Biochemist: Which surface does this nanobody cover on its target, an XRE family transcriptional regulator? Here are the sequences, each numbered sequentially rather than by an antibody scheme.

Target: MQKLTKKQKLRKQELKPKTKLRKERKKHELTTVFMADLIGLKDRRQYEQKESGKAPFHDYEISIISNYFHKTESELFF

Starting nanobody: QVQLVESGGGLVQAGGSLRLSCAASRRTDRIVNMAWFRQAPGKEREFVAKINFALVTTTYGDSVKGRFTISRDKGKNTVYLQMDSLKPEDTAVYYCAASERMLASEREEDFLYWGQGTQVTVSS

Predicted starting complex, target first:
Amino acid sequence: MQKLTKKQKLRKQELKPKTKLRKERKKHELTTVFMADLIGLKDRRQYEQKESGKAPFHDYEISIISNYFHKTESELFF
Amino acid sequence: QVQLVESGGGLVQAGGSLRLSCAASRRTDRIVNMAWFRQAPGKEREFVAKINFALVTTTYGDSVKGRFTISRDKGKNTVYLQMDSLKPEDTAVYYCAASERMLASEREEDFLYWGQGTQVTVSS
């Protein structure tokens, strides 16, 4: 098993499932395909990785999603 | 299917104000842009205003800049058109339109869903 880099260790500790975002998305019956398109991702699986905490959202992606739902970053991502 | 319902039209004197409302029927309709267009008798439908829900940007037709304001009811698929300093040439049927596209232009072809329209009449 290869030893994790400092970056990988920090990501594993701090990247968490975005359960508040998932709940809000499902409340509005929006698909992960729609969410991917909203933030400019080519594949719904890329969005699903971010929502499940396996990849980070970029700051502009967070901004677009927060605007769309009219909710704060804390209400959706943290 | 998305259904758009406009309200707030009516008769008003020149210099007056009106506020139009448009509501989409369902939250699940994946609306990103909403817009107002208008059509006066014997004329082509023209763009009035547009708001992008995700980028929080607004766009206005040249003839209404500074007099009209489009806004979104917070987190809803409901928009308003505040029309101030109304002129007789603003008389038209006003249509609400919606698009699921992130990058919708001011052209009516970019809007998939349309309301039935509400009459605005501005008397001199």

Structural biologist: It covers a largely helical patch, from around H28 to L38 and from I64 to H70 of the target, mixing hydrophobic and polar side chains. All structures and effects here come from computation, not experiment.

Biochemist: Is the nanobody mutant D29S/R30M a predicted gain, a loss or neutral for binding?

Structural biologist: Neutral. In CDR1, D29 has no stable contact, and serine only grazes target L30 and Y68. Methionine lies against target L30 and F34, as arginine does. The starting design remains the running best.

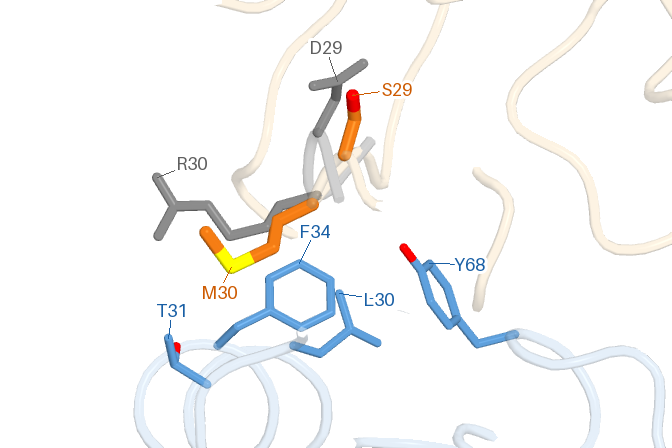
D29S/R30M near target L30, T31, F34 and Y68, with old side chains gray, new ones orange and target residues blue. In every panel, a dashed line is a polar contact in that particular model; the text counts only contacts that most of the models share.

Biochemist: Consider D29S alone. Does it raise, lower or preserve predicted binding?

Structural biologist: Preserves it. Residue 29 gains a backbone hydrogen bond to target Y68, apparently worth little, and the substitution is not kept.

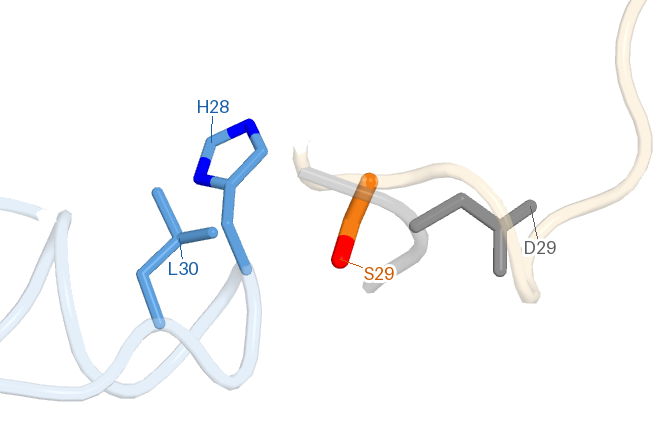
D29S beside target H28 and L30.

Biochemist: What would you anticipate from F53M?

Structural biologist: A steep predicted decline. F53, in CDR2, rests against target Y68, and with methionine the nanobody cannot be placed reliably. A flexible chain may be a poor replacement for that ring.

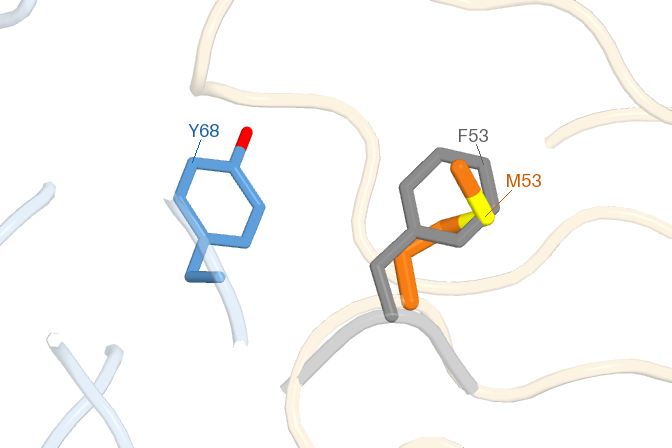
F53M laid onto the earlier pose, with target Y68.

Biochemist: Tell me plainly whether F53Y helps or harms predicted binding.

Structural biologist: It harms. Tyrosine only skims target N67 and Y68, where phenylalanine sits snugly against Y68. Being aromatic seems insufficient, perhaps because the added hydroxyl is awkward to accommodate.

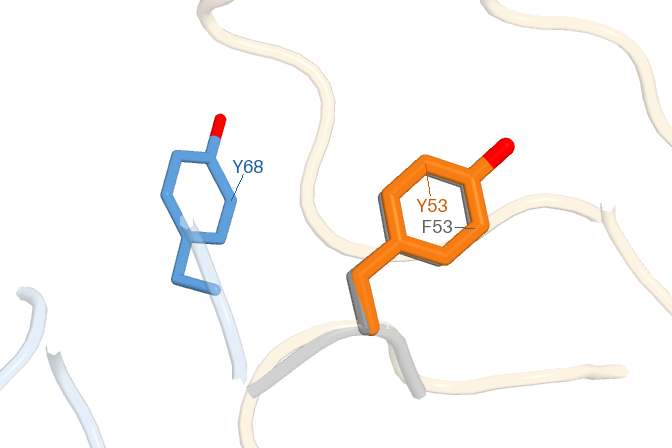
F53Y beside target Y68.

Biochemist: What does D29S/V32A do to predicted affinity?

Structural biologist: Raises it, giving a new running best. S29 hydrogen-bonds to the backbone of target H28. In CDR1, A32 keeps valine's contact with target F34 but gives up L38, while CDR3's M102 now meets target D37 and bonds to it through its backbone. Since D29S alone is neutral, V32A probably matters, perhaps by letting the loops settle closer.

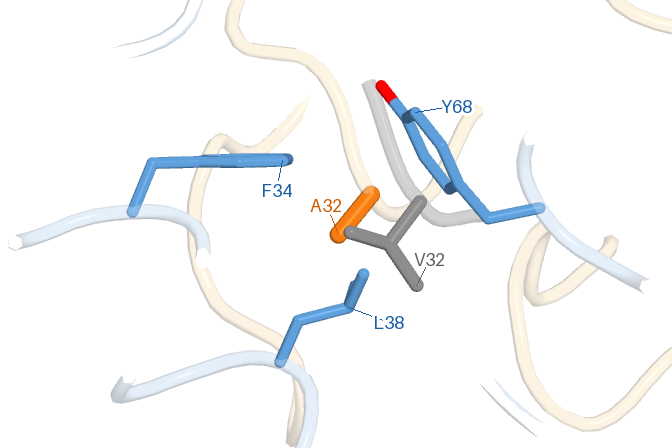
V32A with target F34, L38 and Y68.

Biochemist: On that background, how would you label R30G/A32V?

Structural biologist: A large predicted loss. Glycine scarcely reaches target L30 and F34, which arginine covers. Valine regains target L38, but the nanobody's A54 loses it, framework K74 leaves target H70, and M102's bond to target D37 disappears. Either substitution could be responsible.

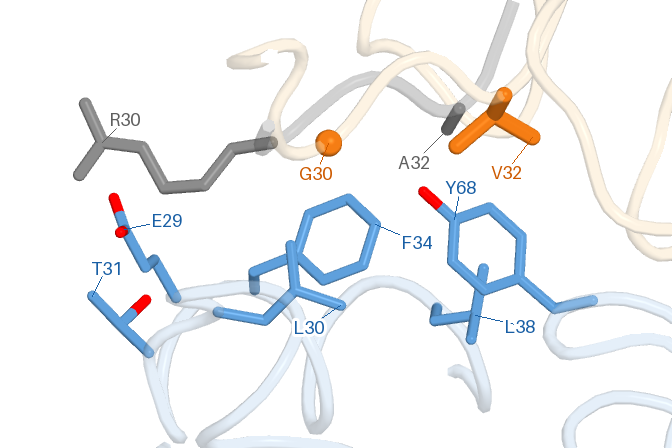
R30G/A32V with target E29, L30, T31, F34, L38 and Y68.

Biochemist: Does R30F raise, lower or preserve modelled binding?

Structural biologist: Lowers it. The ring keeps target L30 and F34 and adds T31, and the nanobody's T28 meets target E29. However, S29 loses its bond to target H28, so a rigid ring may shift the loop unfavorably.

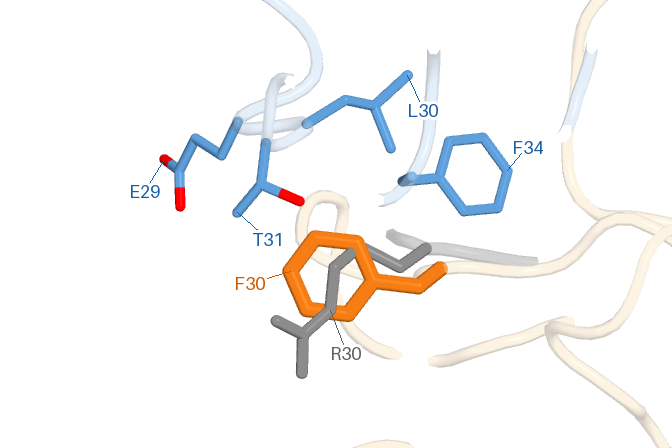
R30F with target E29, L30, T31 and F34.

Biochemist: What would you expect of I31A?

Structural biologist: A sharp predicted decline, with no dependable binding position. I31, in CDR1, bonds to target Y68 through its backbone, which alanine also has, so that contact doesn't explain it. The side chain may brace the loop.

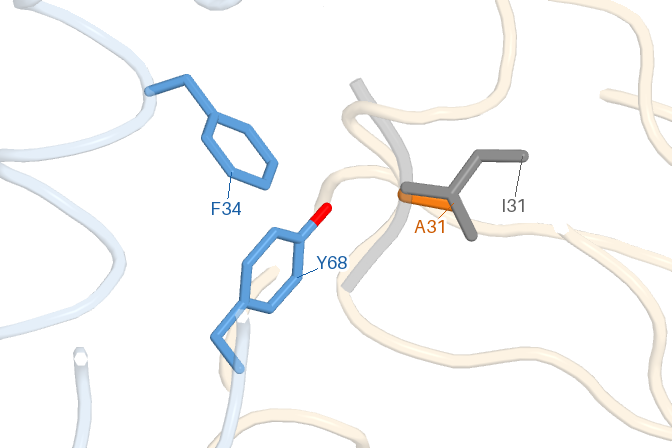
I31A laid onto the earlier pose, with target F34 and Y68.

Biochemist: Does S29Y/F53Y help or harm?

Structural biologist: It harms predicted binding badly. Y29 trades serine's bond to target H28 for glancing contact with H28 and L30, while Y53 still meets target Y68. F53Y is unfavorable on the starting design too, so S29Y cannot take all the blame.

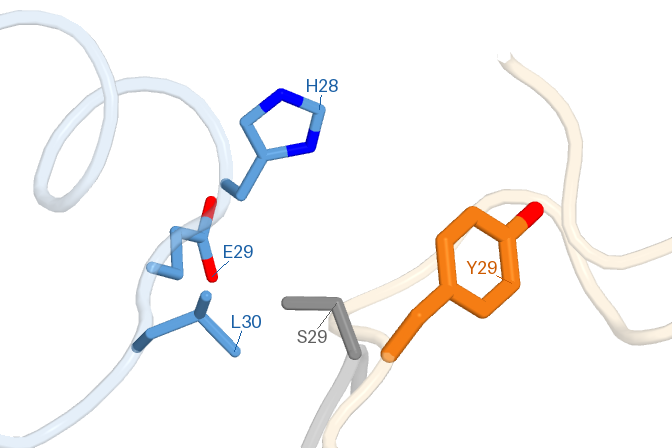
S29Y with target H28, E29 and L30.

Biochemist: What does V56A do to affinity?

Structural biologist: It is predicted to raise it, and joins the running best. Valine, in CDR2, presses against target N67, whereas alanine only brushes it. Less contact doesn't itself explain a gain, but a branched hydrophobic group may crowd that polar amide.

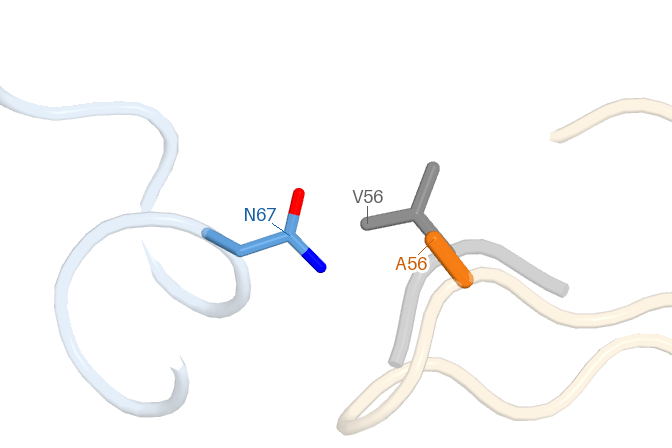
V56A beside target N67.

Biochemist: Is F53S/A54K a gain, a loss or neutral?

Structural biologist: A heavy predicted loss, leaving no trustworthy arrangement. In the running best, F53 meets target Y68, A54 meets target L38, and both backbones bond to target N67. Losing the ring or putting a long, charged chain beside leucine could each disrupt that.

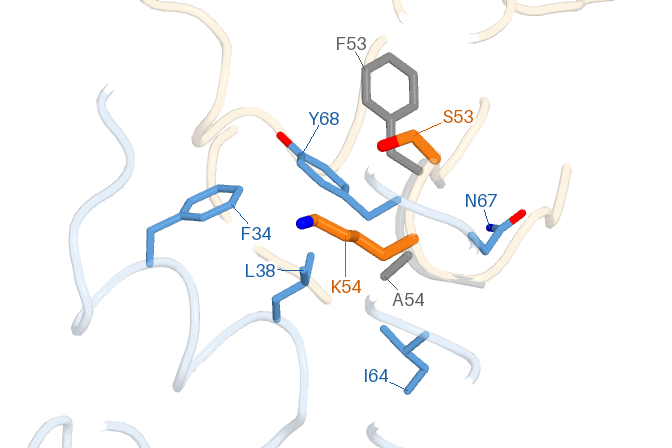
F53S/A54K laid onto the earlier pose, with target F34, L38, I64, N67 and Y68.

Biochemist: Consider R30M on the running best. Which way does predicted binding go?

Structural biologist: Up, and it is carried forward. Methionine keeps arginine's contacts with target L30 and F34 and adds T31. A flexible, uncharged chain plausibly suits this hydrophobic patch. D29S/R30M is neutral on the starting design, so the benefit may depend on A32 or A56.

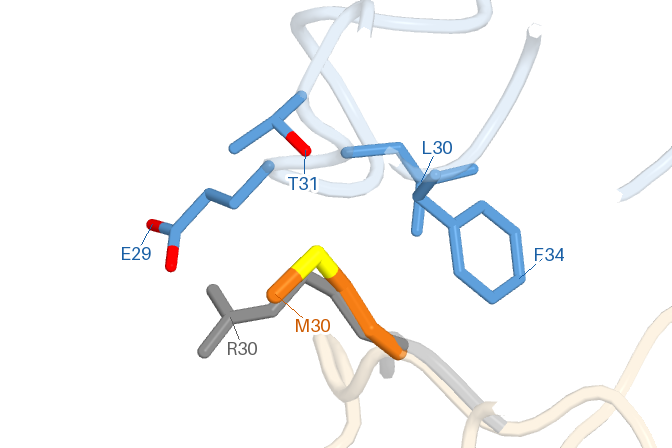
R30M with target E29, L30, T31 and F34.

Biochemist: What would you anticipate from A54S/L55I?

Structural biologist: A severe predicted decline, with the docking uncertain. In CDR2, A54 sits against target L38 and L55 against target I64. A new hydroxyl or a shifted branch could spoil that hydrophobic fit, but their effects cannot be separated.

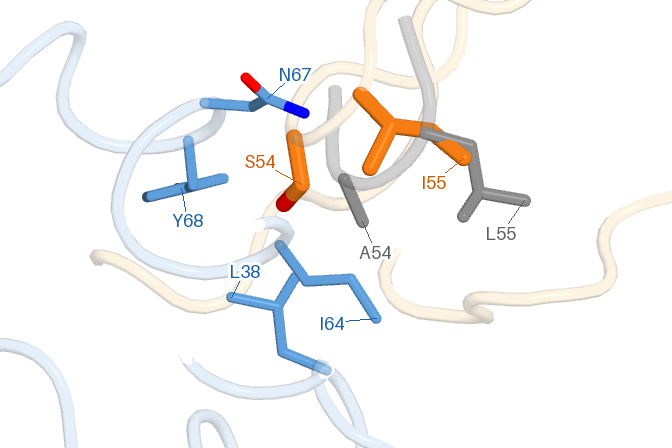
A54S/L55I laid onto the earlier pose, with target L38, I64, N67 and Y68.

Biochemist: Does R26K help or harm predicted binding?

Structural biologist: Neither, really. This CDR1 position stays positively charged and makes no lasting target contact with either side chain. The running best keeps R26.

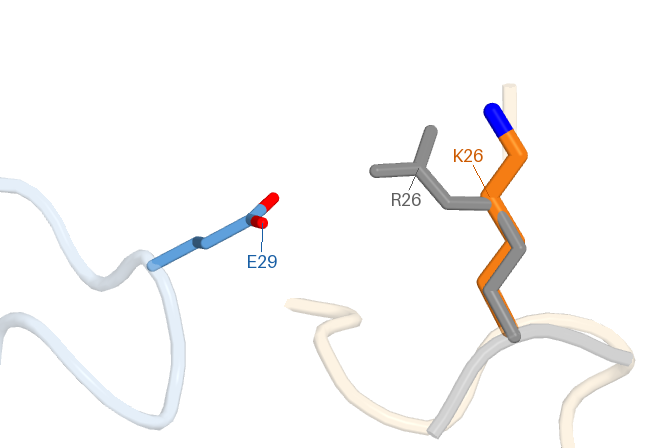
R26K with target E29.

Biochemist: What does E100Y do to predicted affinity?

Structural biologist: Reduces it greatly, and no convincing complex emerges. E100, in CDR3, only lightly touches target F34 and D37, which hardly explains the drop. A bulky ring might clash or reshape the loop.

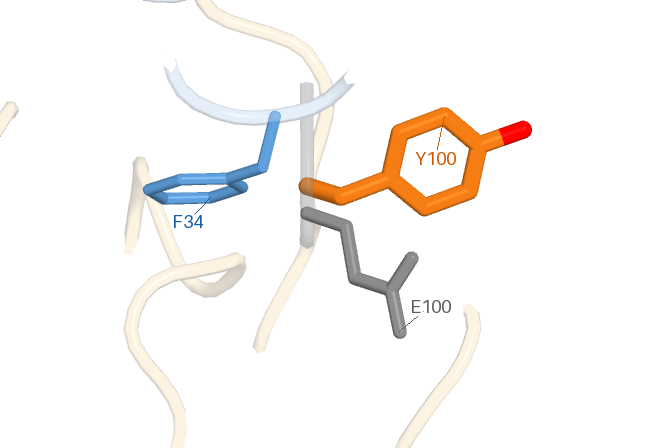
E100Y laid onto the earlier pose, with target F34.

Biochemist: How would you label R101L?

Structural biologist: A predicted loss. Both side chains only graze target D37, so the contacts say little. Removing a positive CDR3 charge near that aspartate may cost some attraction.

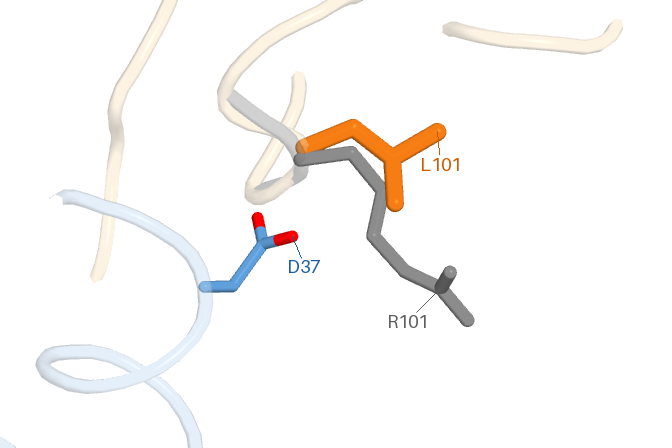
R101L beside target D37.

Biochemist: Does A32V/M102Y raise, lower or preserve modelled binding?

Structural biologist: Lowers it drastically, without a reliable placement. A32 normally meets target F34, while M102 lies across target D37 and L38 and bonds to D37 through its backbone. Both substitutions add bulk, and either might crowd that helix.

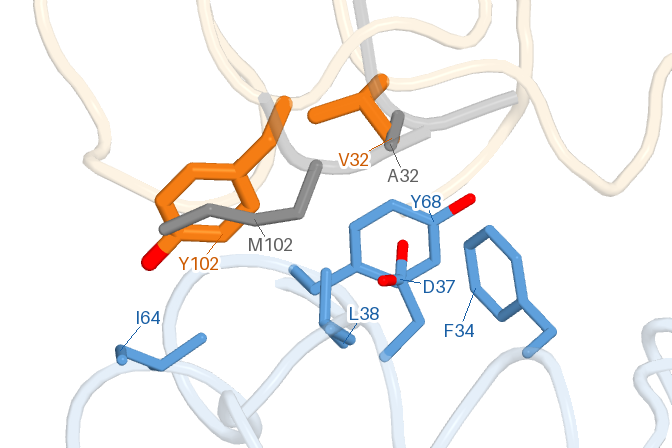
A32V/M102Y with target F34, D37, L38, I64 and Y68.

Biochemist: And what would you expect of I31Y?

Structural biologist: A large predicted decline. The model cannot settle on a position, leaving the backbone bond to target Y68 in doubt. With smaller and larger replacements both faring poorly, isoleucine's shape probably supports CDR1.

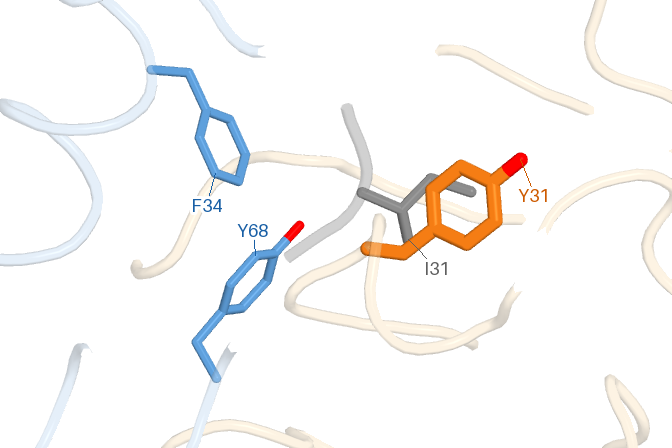
I31Y laid onto the earlier pose, with target F34 and Y68.

Biochemist: Does M30H/A32V help or harm?

Structural biologist: It harms predicted binding greatly. Histidine keeps target L30 and F34 but loses methionine's contact with T31. Valine again reaches target L38, and again M102's bond to target D37 vanishes. That casts suspicion on valine, though A32V never appears alone.

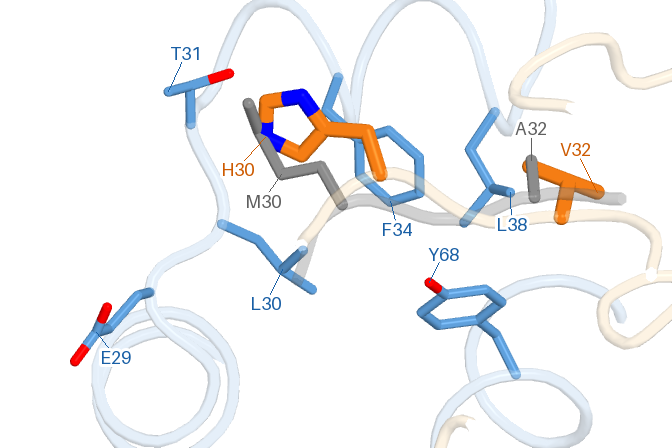
M30H/A32V with target E29, L30, T31, F34, L38 and Y68.

Biochemist: Which design is best overall?

Structural biologist: The one carrying D29S/R30M/V32A/V56A. It is predicted to bind far better than the start, with a confidently modelled interface.

Its sequence is: QVQLVESGGGLVQAGGSLRLSCAASRRTSMIANMAWFRQAPGKEREFVAKINFALATTTYGDSVKGRFTISRDKGKNTVYLQMDSLKPEDTAVYYCAASERMLASEREEDFLYWGQGTQVTVSS

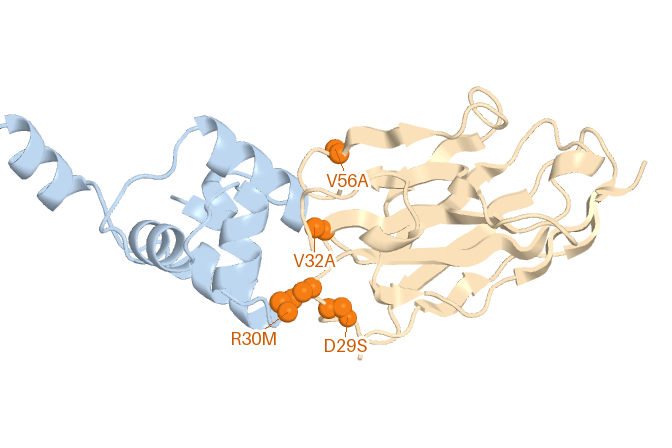
The final complex, with the target pale blue, the nanobody pale orange and side chains that differ from the start as orange spheres.

Biochemist: So what does this target want from a binder?

Structural biologist: The predictions favor a close hydrophobic fit edged with hydrogen bonds. That means flexible M30 over target L30, T31 and F34, small A32 against F34, and F53 against Y68. A54 and L55 cover target L38 and I64, and M102 spans D37 and L38. Hydrogen bonds join the nanobody's T28 to target E29, its I31 backbone and framework R72 to Y68, and its M102 backbone to D37, while K74 rests against target H70.

They also favor a small residue at nanobody position 56, and keeping I31, E100 and R101 despite their limited side-chain contacts. They argue against rings at 30 and replacing F53, and, less certainly because those substitutions come in pairs, against extra bulk at 32, 54 or 102. Here, more contact does not always mean better predicted binding.